The target is a DUF5615 domain-containing protein from Methylococcales, possibly a single domain of it: MRFLVDAQLPIGLARMLQQQGHESFHVDDLKMMQTPDREIYAWAKQNQSVIISKDEDFVILHNADDNPCVLCWIRVGNTRRKDLLEWFERLLPLIEEKILAGERLLELI

The starting design is a 78-residue minibinder: FYIRVYRRRRLRLPNGATVYIPVSDEGRVYPYFYVRSRGRSRIYRIPRRVRRRIRRALEAEEEEEEEEIIRIIERLLQ

Predicted complex (target, then binder):
């Protein structure tokens, strides 16, 4: 599946997802570091991508959308980049399972 | 660590508007609900006391739960 990693998250998360066999981009890869959330959301919809973000603004966009983009909403507070990547990698099989089962809004705690 | 999944409960108001209430698989009610009418979507806050009422109605698993939730939402929209 295709992932889009938001600016507040490390580029290394997108690279780990690539190593796992997913087509994955950080917004920096797409030159979208200064792009408003609405436009990032629109890109993800057009490209059938799963958004990974800490920003509740994407939850708002998702819930207002009749055909919402899949969103992984990270709620973990300030953590080291290495710990965040390890944490996400451990959850990844379950995330994939939920998305394949048709879930569209995942809060990762 | 764990994953909480949200699905939107869809309700139809008597005036024809559609309401979305995001609810987690554990029954947690999101702090906002969404009203769609005639191509517009509006967001409204759900106070914590009201979220608890909605959760209790959902947990009751009765045929009347939808009507109770609609009454709660209509009061918030007044």
């Amino acid at each position: 599946m295709r992932f889009l990693v938001d600016a507040q998250l490390p580029i290394g998360l997108a690279r780990m997802l690539q190593q796992q066999g997913h087509e994955s981009f950080h917004v920096d890869d797409l030159k979208m570091m200064q792009t408003p959330d609405r436009e990032i959301y629109a890109w993800a919809k057009q490209n059938q991508s799963v958004i990974i973000s800490k920003d509740e603004d994407f939850v708002i966009l998702h819930n207002a959308d009749d055909n919402p983009c899949v969103l992984c909403w990270i709620r973990v507070g300030n953590t080291r980049r290495k710990d965040l990547l390890e944490w996400f990698e451990r959850l990844l099989p379950l995330i994939e399972e939920k998305i394949l089962a048709g879930e569209r809004l995942l809060e990762l705690i | 660590f764990y994953i909480r999944v949200y699905r939107r409960r869809r309700l139809r108001l008597p005036n024809g508007a559609t309401v979305y209430i995001p609810v987690s698989d554990e029954g947690r009610v999101y702090p906002y609900f969404y009203v769609r009418s005639r191509g517009r979507s509006r967001i409204y806050r759900i106070p914590r006391r009201v979220r608890r009422r909605i959760r209790r109605a959902l947990e009751a698993e009765e045929e009347e739960e939808e009507e109770e939730i609609i009454r709660i939402i209509e009061r918030l929209l007044q």

The site includes a target strand, L105 to I109, which pairs with the binder's first strand. Beside it lie a hydrophobic helix face (W87, L91, L94, I95) and the acidic E103. The rest of the binder's sheet meets the target's E56 to P68 stretch, near W73. All structures and binding effects here are computed rather than measured, and may be mistaken. Each variant is compared with the parent sequence, the best design up to that point.

Does P22L+S41I compromise binding? Yes, severely, by prediction. In the second strand, L22 keeps proline's contact with target N63 and adds L105. In the fourth, I41 rests against target A64, which serine only grazed, while binder Y34 and R36 lose their packing against target A64 and D66. The branched isoleucine may be crowding its neighbours.

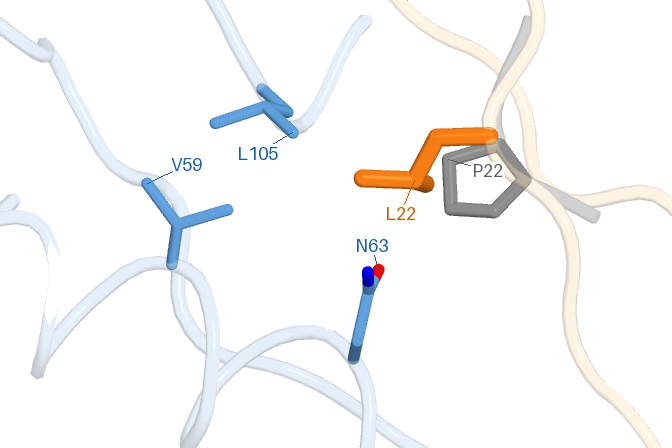
P22L beside target V59, N63 and L105, with the old side chain gray, the new one orange and target residues blue. These views use one predicted model apiece and draw its polar contacts as dashes; the text follows the consensus of the predictions, so the two can differ.

Would R8H+Y34F+R36A hurt the binder's grip? Yes, predicted binding is far weaker. In the parent sequence, R8 hydrogen-bonds to the target backbone at N63 and D65, Y34 lies against N63 and A64, and R36 forms a salt bridge with D66. The variant cannot be placed reliably, so we can only suspect that the arginines' reach and charge are missed.

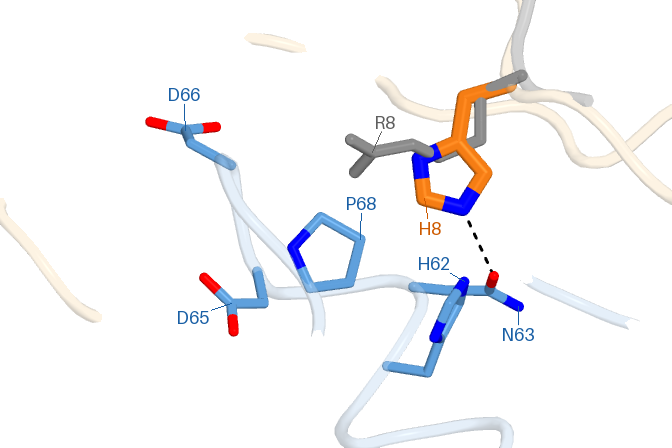
R8H with target N63, D65, D66 and P68.

What does Y2K+Y30F do to the strength of the complex? Nothing notable is predicted. K2 gives up packing against target I109 but keeps the backbone hydrogen bond to it. In a binder loop, F30 still touches target V59 and W73 but lacks the hydroxyl that bonded to E56. Both lost contacts seem dispensable.

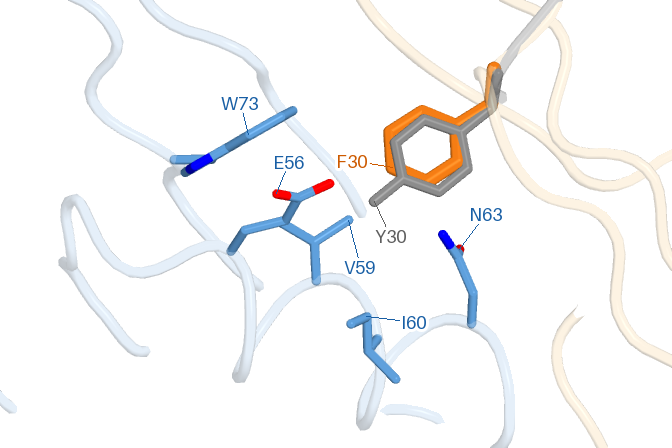
Y30F with target E56, V59 and W73.

If you try I3V+R7I+P22G, what should you anticipate? A steep decline in predicted binding, with no dependable structure to inspect. Binder I3 normally nestles among target L91, L94, I95, L106 and L108, R7 pairs with E103, and P22 touches N63. Less hydrophobic bulk, a missing charge and a flexible glycine could each contribute.

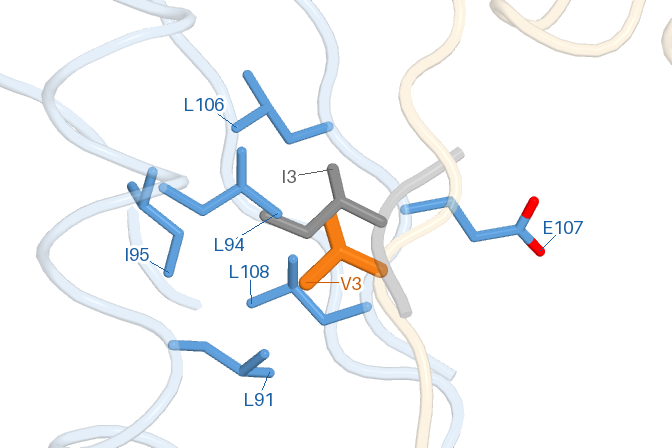
I3V among target L91, L94, I95, L106 and L108.

Would you regret ordering R8K+R28Y? Probably, as predicted binding gets worse. K8 still bonds to the target backbone at N63 and D65, but loses arginine's packing against N63 and P68. Binder loop position 28 has no lasting target contact either way. The flat guanidinium group may fit better than an amine, though the mutations are not separated.

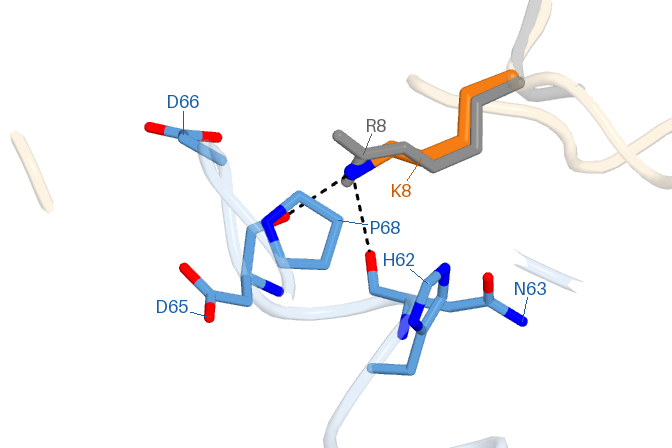
R8K with target N63, D65 and P68.

Does F1A+R7K compromise binding? No, it is predicted to roughly match the parent sequence. At the binder's tip, A1 still meets target W87 and also touches L91, while K7 preserves the salt bridge to target E103. Apparently the ring is optional and either positive side chain serves.

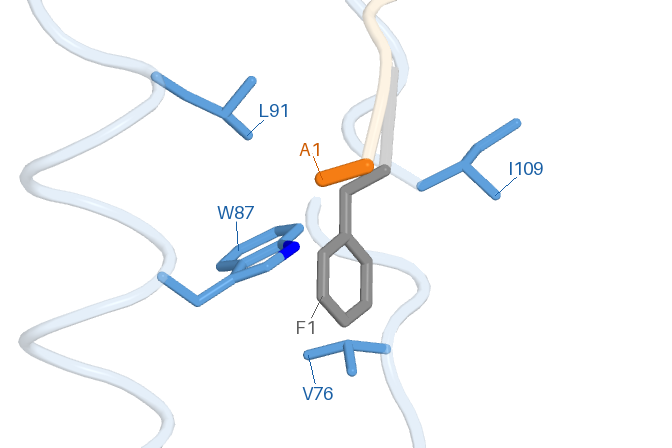
F1A with target W87 and L91.

Would Y2T+I3V+Y30F loosen the grip? Yes, binding is expected to weaken. T2 keeps tyrosine's contacts with target I109, and F30 again drops the bond to E56. V3 retains target L94, L106 and L108 but no longer reaches L91 or I95. Since Y30F was tolerated earlier, an underfilled pocket is a plausible cause, even though binder V5 gains contact with target K98.

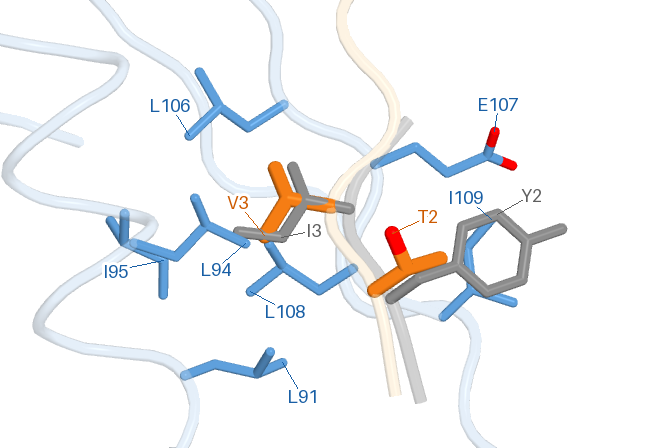
I3V and Y2T with target L91, L94, I95 and I109.

What does F1W+I3A+Y20D do to the complex? It greatly weakens predicted binding, and leaves the binder's placement uncertain. Alanine removes most of the side chain that filled the hydrophobic pocket, and tryptophan adds bulk beside target W87. Aspartate replaces a tyrosine that brushed target N63 and D66, so charge repulsion is also possible.

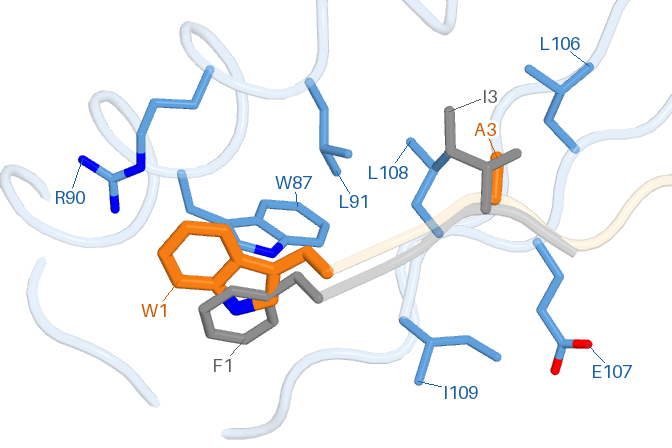
I3A and F1W with target W87, L91, L106 and L108.

What would you expect from Y6L+R36M? The prediction is a decline. L6 keeps its backbone bond and packing with target L105 but loses tyrosine's packing and hydrogen bond with E107. In the third strand, M36 touches target A64 instead of pairing with D66. Binder R4 also ends up near the like-charged target R75. Stripping partners from acidic residues likely costs binding.

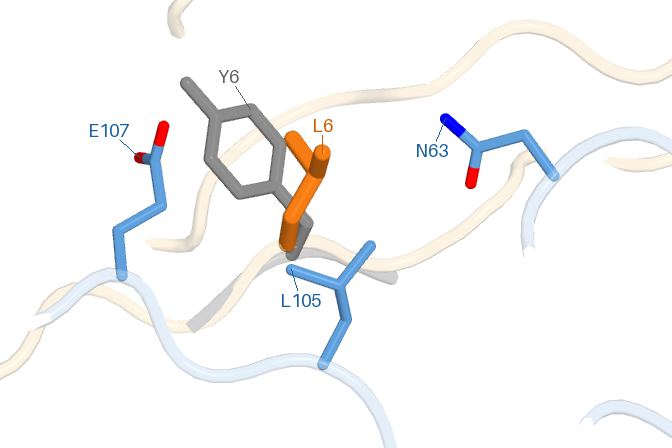
Y6L with target N63, L105 and E107.

Is F1M+Y2K an order you would regret? No, predicted binding improves, and this becomes the parent sequence. Where phenylalanine met target W87, methionine lies along W87, R90 and L91. K2 keeps the backbone bond to target I109 without the packing, and binder V5 gains K98. A flexible chain may follow this helix better than a ring, although F1M is not tested alone.

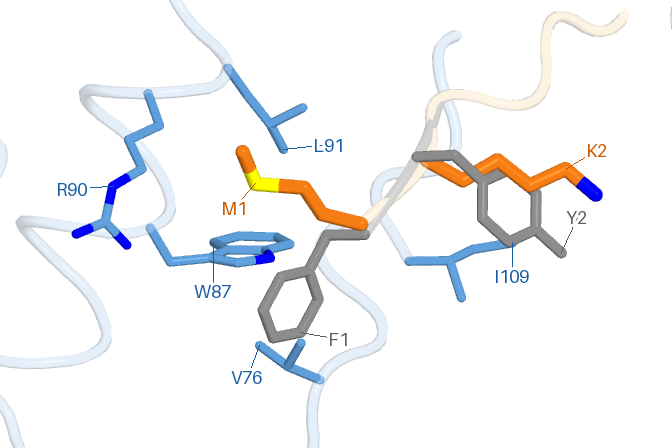
F1M and Y2K with target W87, R90, L91 and I109.

Does F33H+E59R compromise binding relative to this new parent sequence? Yes, the predicted loss is large. Neither binder position, 33 in the third strand or 59 in the helix, holds a target contact before or after. Binder S41 loses a hydrogen bond to the backbone of target A64, but the contacts hardly explain so big a drop.

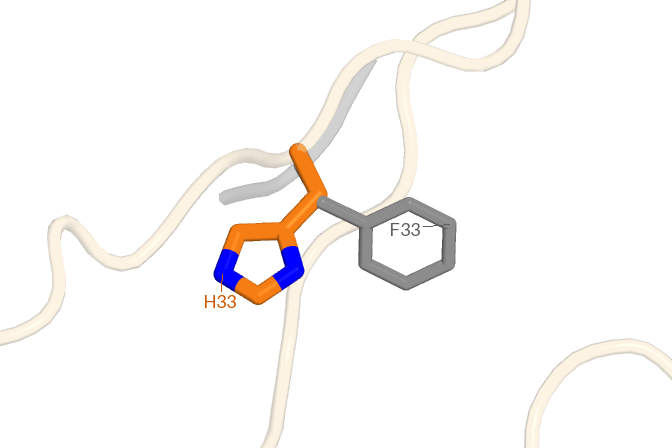
F33H, with no target residue close enough to draw.

Would Y20W+R36L+S41D hurt the grip? Yes, modelled binding falls sharply. Target D66 loses both its hydrogen bond from Y20 and its salt bridge from R36, as W20 merely skims it and L36 settles against A64. D41 loses serine's bond to the target A64 backbone, and binder Y34 leaves A64 too. This acidic loop probably wants hydrogen-bond donors rather than another negative charge.

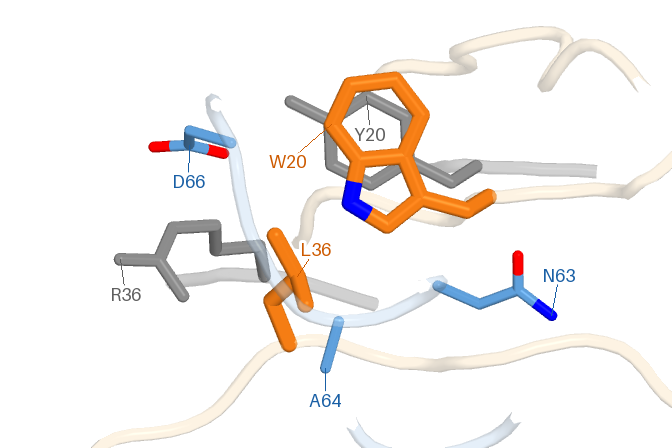
R36L and Y20W with target N63, A64 and D66.

What does M1W+R4T+Y34Q do to the strength of the complex? It is predicted to weaken it greatly. W1 keeps target W87 and L91 but misses R90. T4 preserves strand pairing yet loses the salt bridge to target E107 and packing against E107 and I109. Q34 holds target A64 but lets go of I60 and N63. A new salt bridge from binder R28 to target E107 evidently cannot compensate.

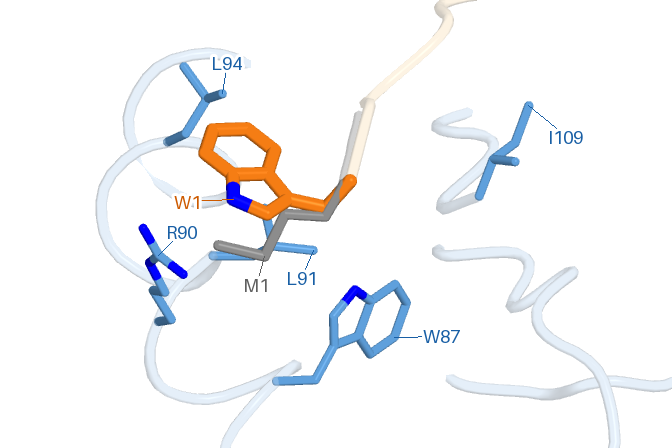
M1W with target W87, R90 and L91.

If you try P22L+Y30L, what do you anticipate? The prediction is an improvement, and both mutations carry forward. L22 again adds target L105 to its N63 contact. L30 keeps target W73 and gives up V59 and E56, but binder Y32 now hydrogen-bonds to E56, and R8 gains a salt bridge to target D66. Added hydrophobic contact and these rearrangements may outweigh the losses. It also makes S41I the likelier culprit in P22L+S41I.

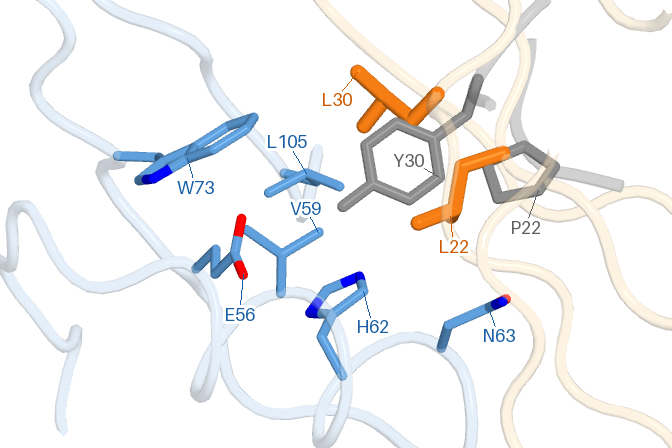
Y30L and P22L with target E56, N63, W73 and L105.

Would ordering Y6N+R45K bring regret? Probably, since computed binding worsens. N6 keeps the same kinds of contact with target L105 and E107, though with a smaller side chain. In the fourth strand, K45 loses arginine's salt bridge to target E56, perhaps for lack of reach. Binder Y32 also leaves target V59, and R4 again approaches target R75.

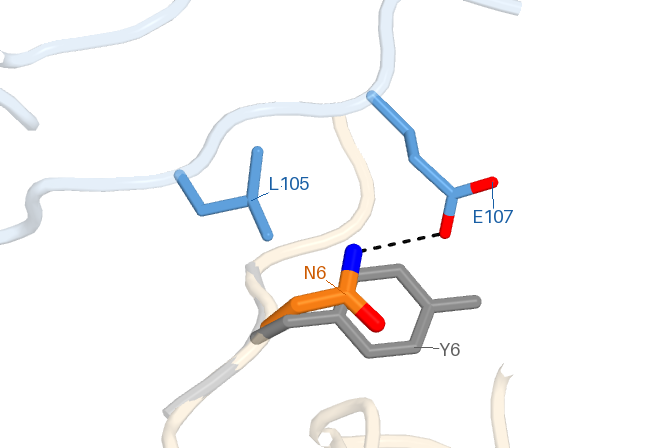
Y6N with target L105 and E107.

Does R10E+Y20H+I43V compromise binding? No, it is a predicted improvement and becomes the parent sequence. H20 keeps its backbone's bond to target N63 and adds one from its ring to that residue's backbone. V43 touches target I60 as isoleucine did, and binder position 10 stays off the interface. Binder R8 trades its salt bridge with target D66 for a bond to the D66 backbone. The extra hydrogen bonds may help, but no single mutation can claim the gain.

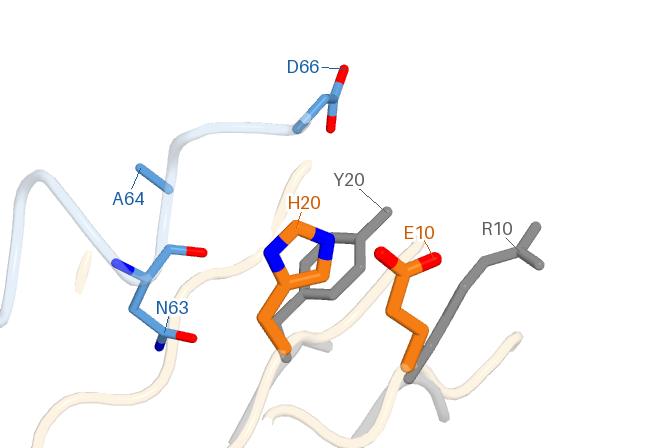
Y20H and R10E with target N63, A64 and D66.

Would V5A+H20Y+F33H hurt the grip? Yes, it is expected to weaken. In the first strand, A5 keeps target E103 but loses K98, which binder I3 now touches. Y20 forfeits histidine's extra bond to target N63, and binder position 33 only grazes N63 either way. Binder Y32 also loses its backbone bond to N63, so several small losses may add up.

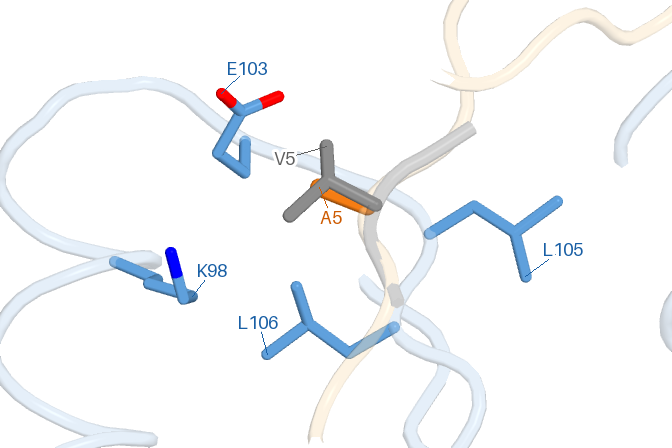
V5A with target K98, E103, L105 and L106.

What does V5A+L13F+E26D do to the complex? It weakens predicted binding. Binder positions 13, in the first strand, and 26, in a loop, make no sustained target contact before or after. A5 again loses target K98 while I3 picks it up. The repeated decline suggests that valine's bulk matters, though indirect effects remain possible.

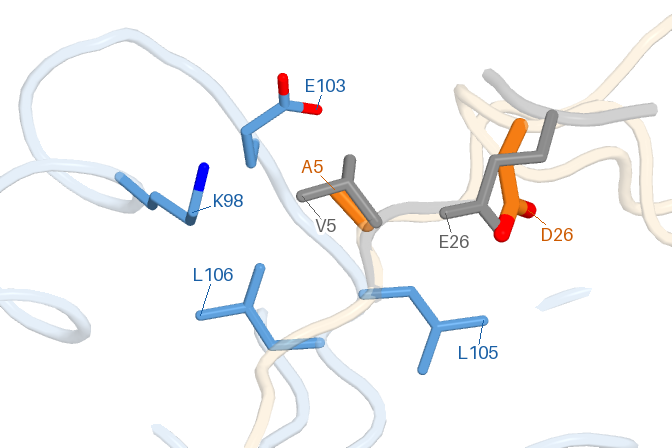
V5A and E26D with target K98 and E103.

The best design therefore carries F1M+Y2K+R10E+Y20H+P22L+Y30L+I43V. Its interface is modelled with confidence, and it is predicted to bind far better than the start: MKIRVYRRRELRLPNGATVHILVSDEGRVLPYFYVRSRGRSRVYRIPRRVRRRIRRALEAEEEEEEEEIIRIIERLLQ

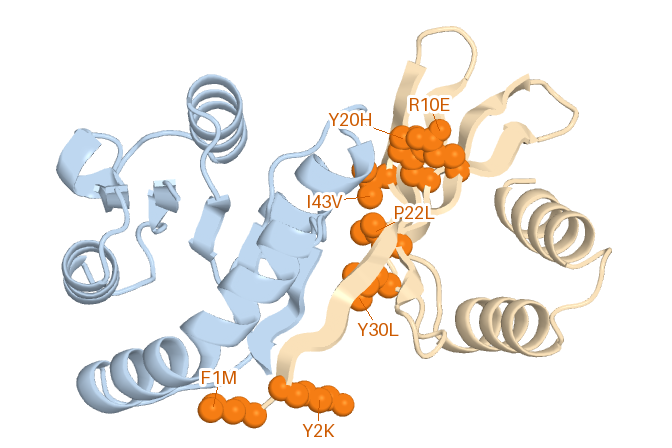
The whole final complex, with the target pale blue, the binder pale orange and side chains that differ from the start as orange spheres.

So what does this target want? The predictions favor a binder strand paired with target L105 to I109, with flexible methionine at position 1, pocket-filling isoleucine at 3 and valine at 5. Position 2 is more forgiving, probably because its backbone does the work. Binder R4 and Y6 suit target E107, and a positive side chain at 7 suits E103.

Across the sheet, the predictions favor hydrogen-bond donors and positive charge (binder R8, H20, R36) facing target N63 to D66, with Y34 and a small S41 alongside. Binder Y32 and R45 serve target E56, while L22, L30 and V43 cover target L105, W73 and I60. Because mutations come in groups, the warnings are inferences: avoid shrinking binder positions 3 and 5, replacing the arginines at 4, 8, 36 and 45, putting histidine at 33, or bringing negative charge up against target D66.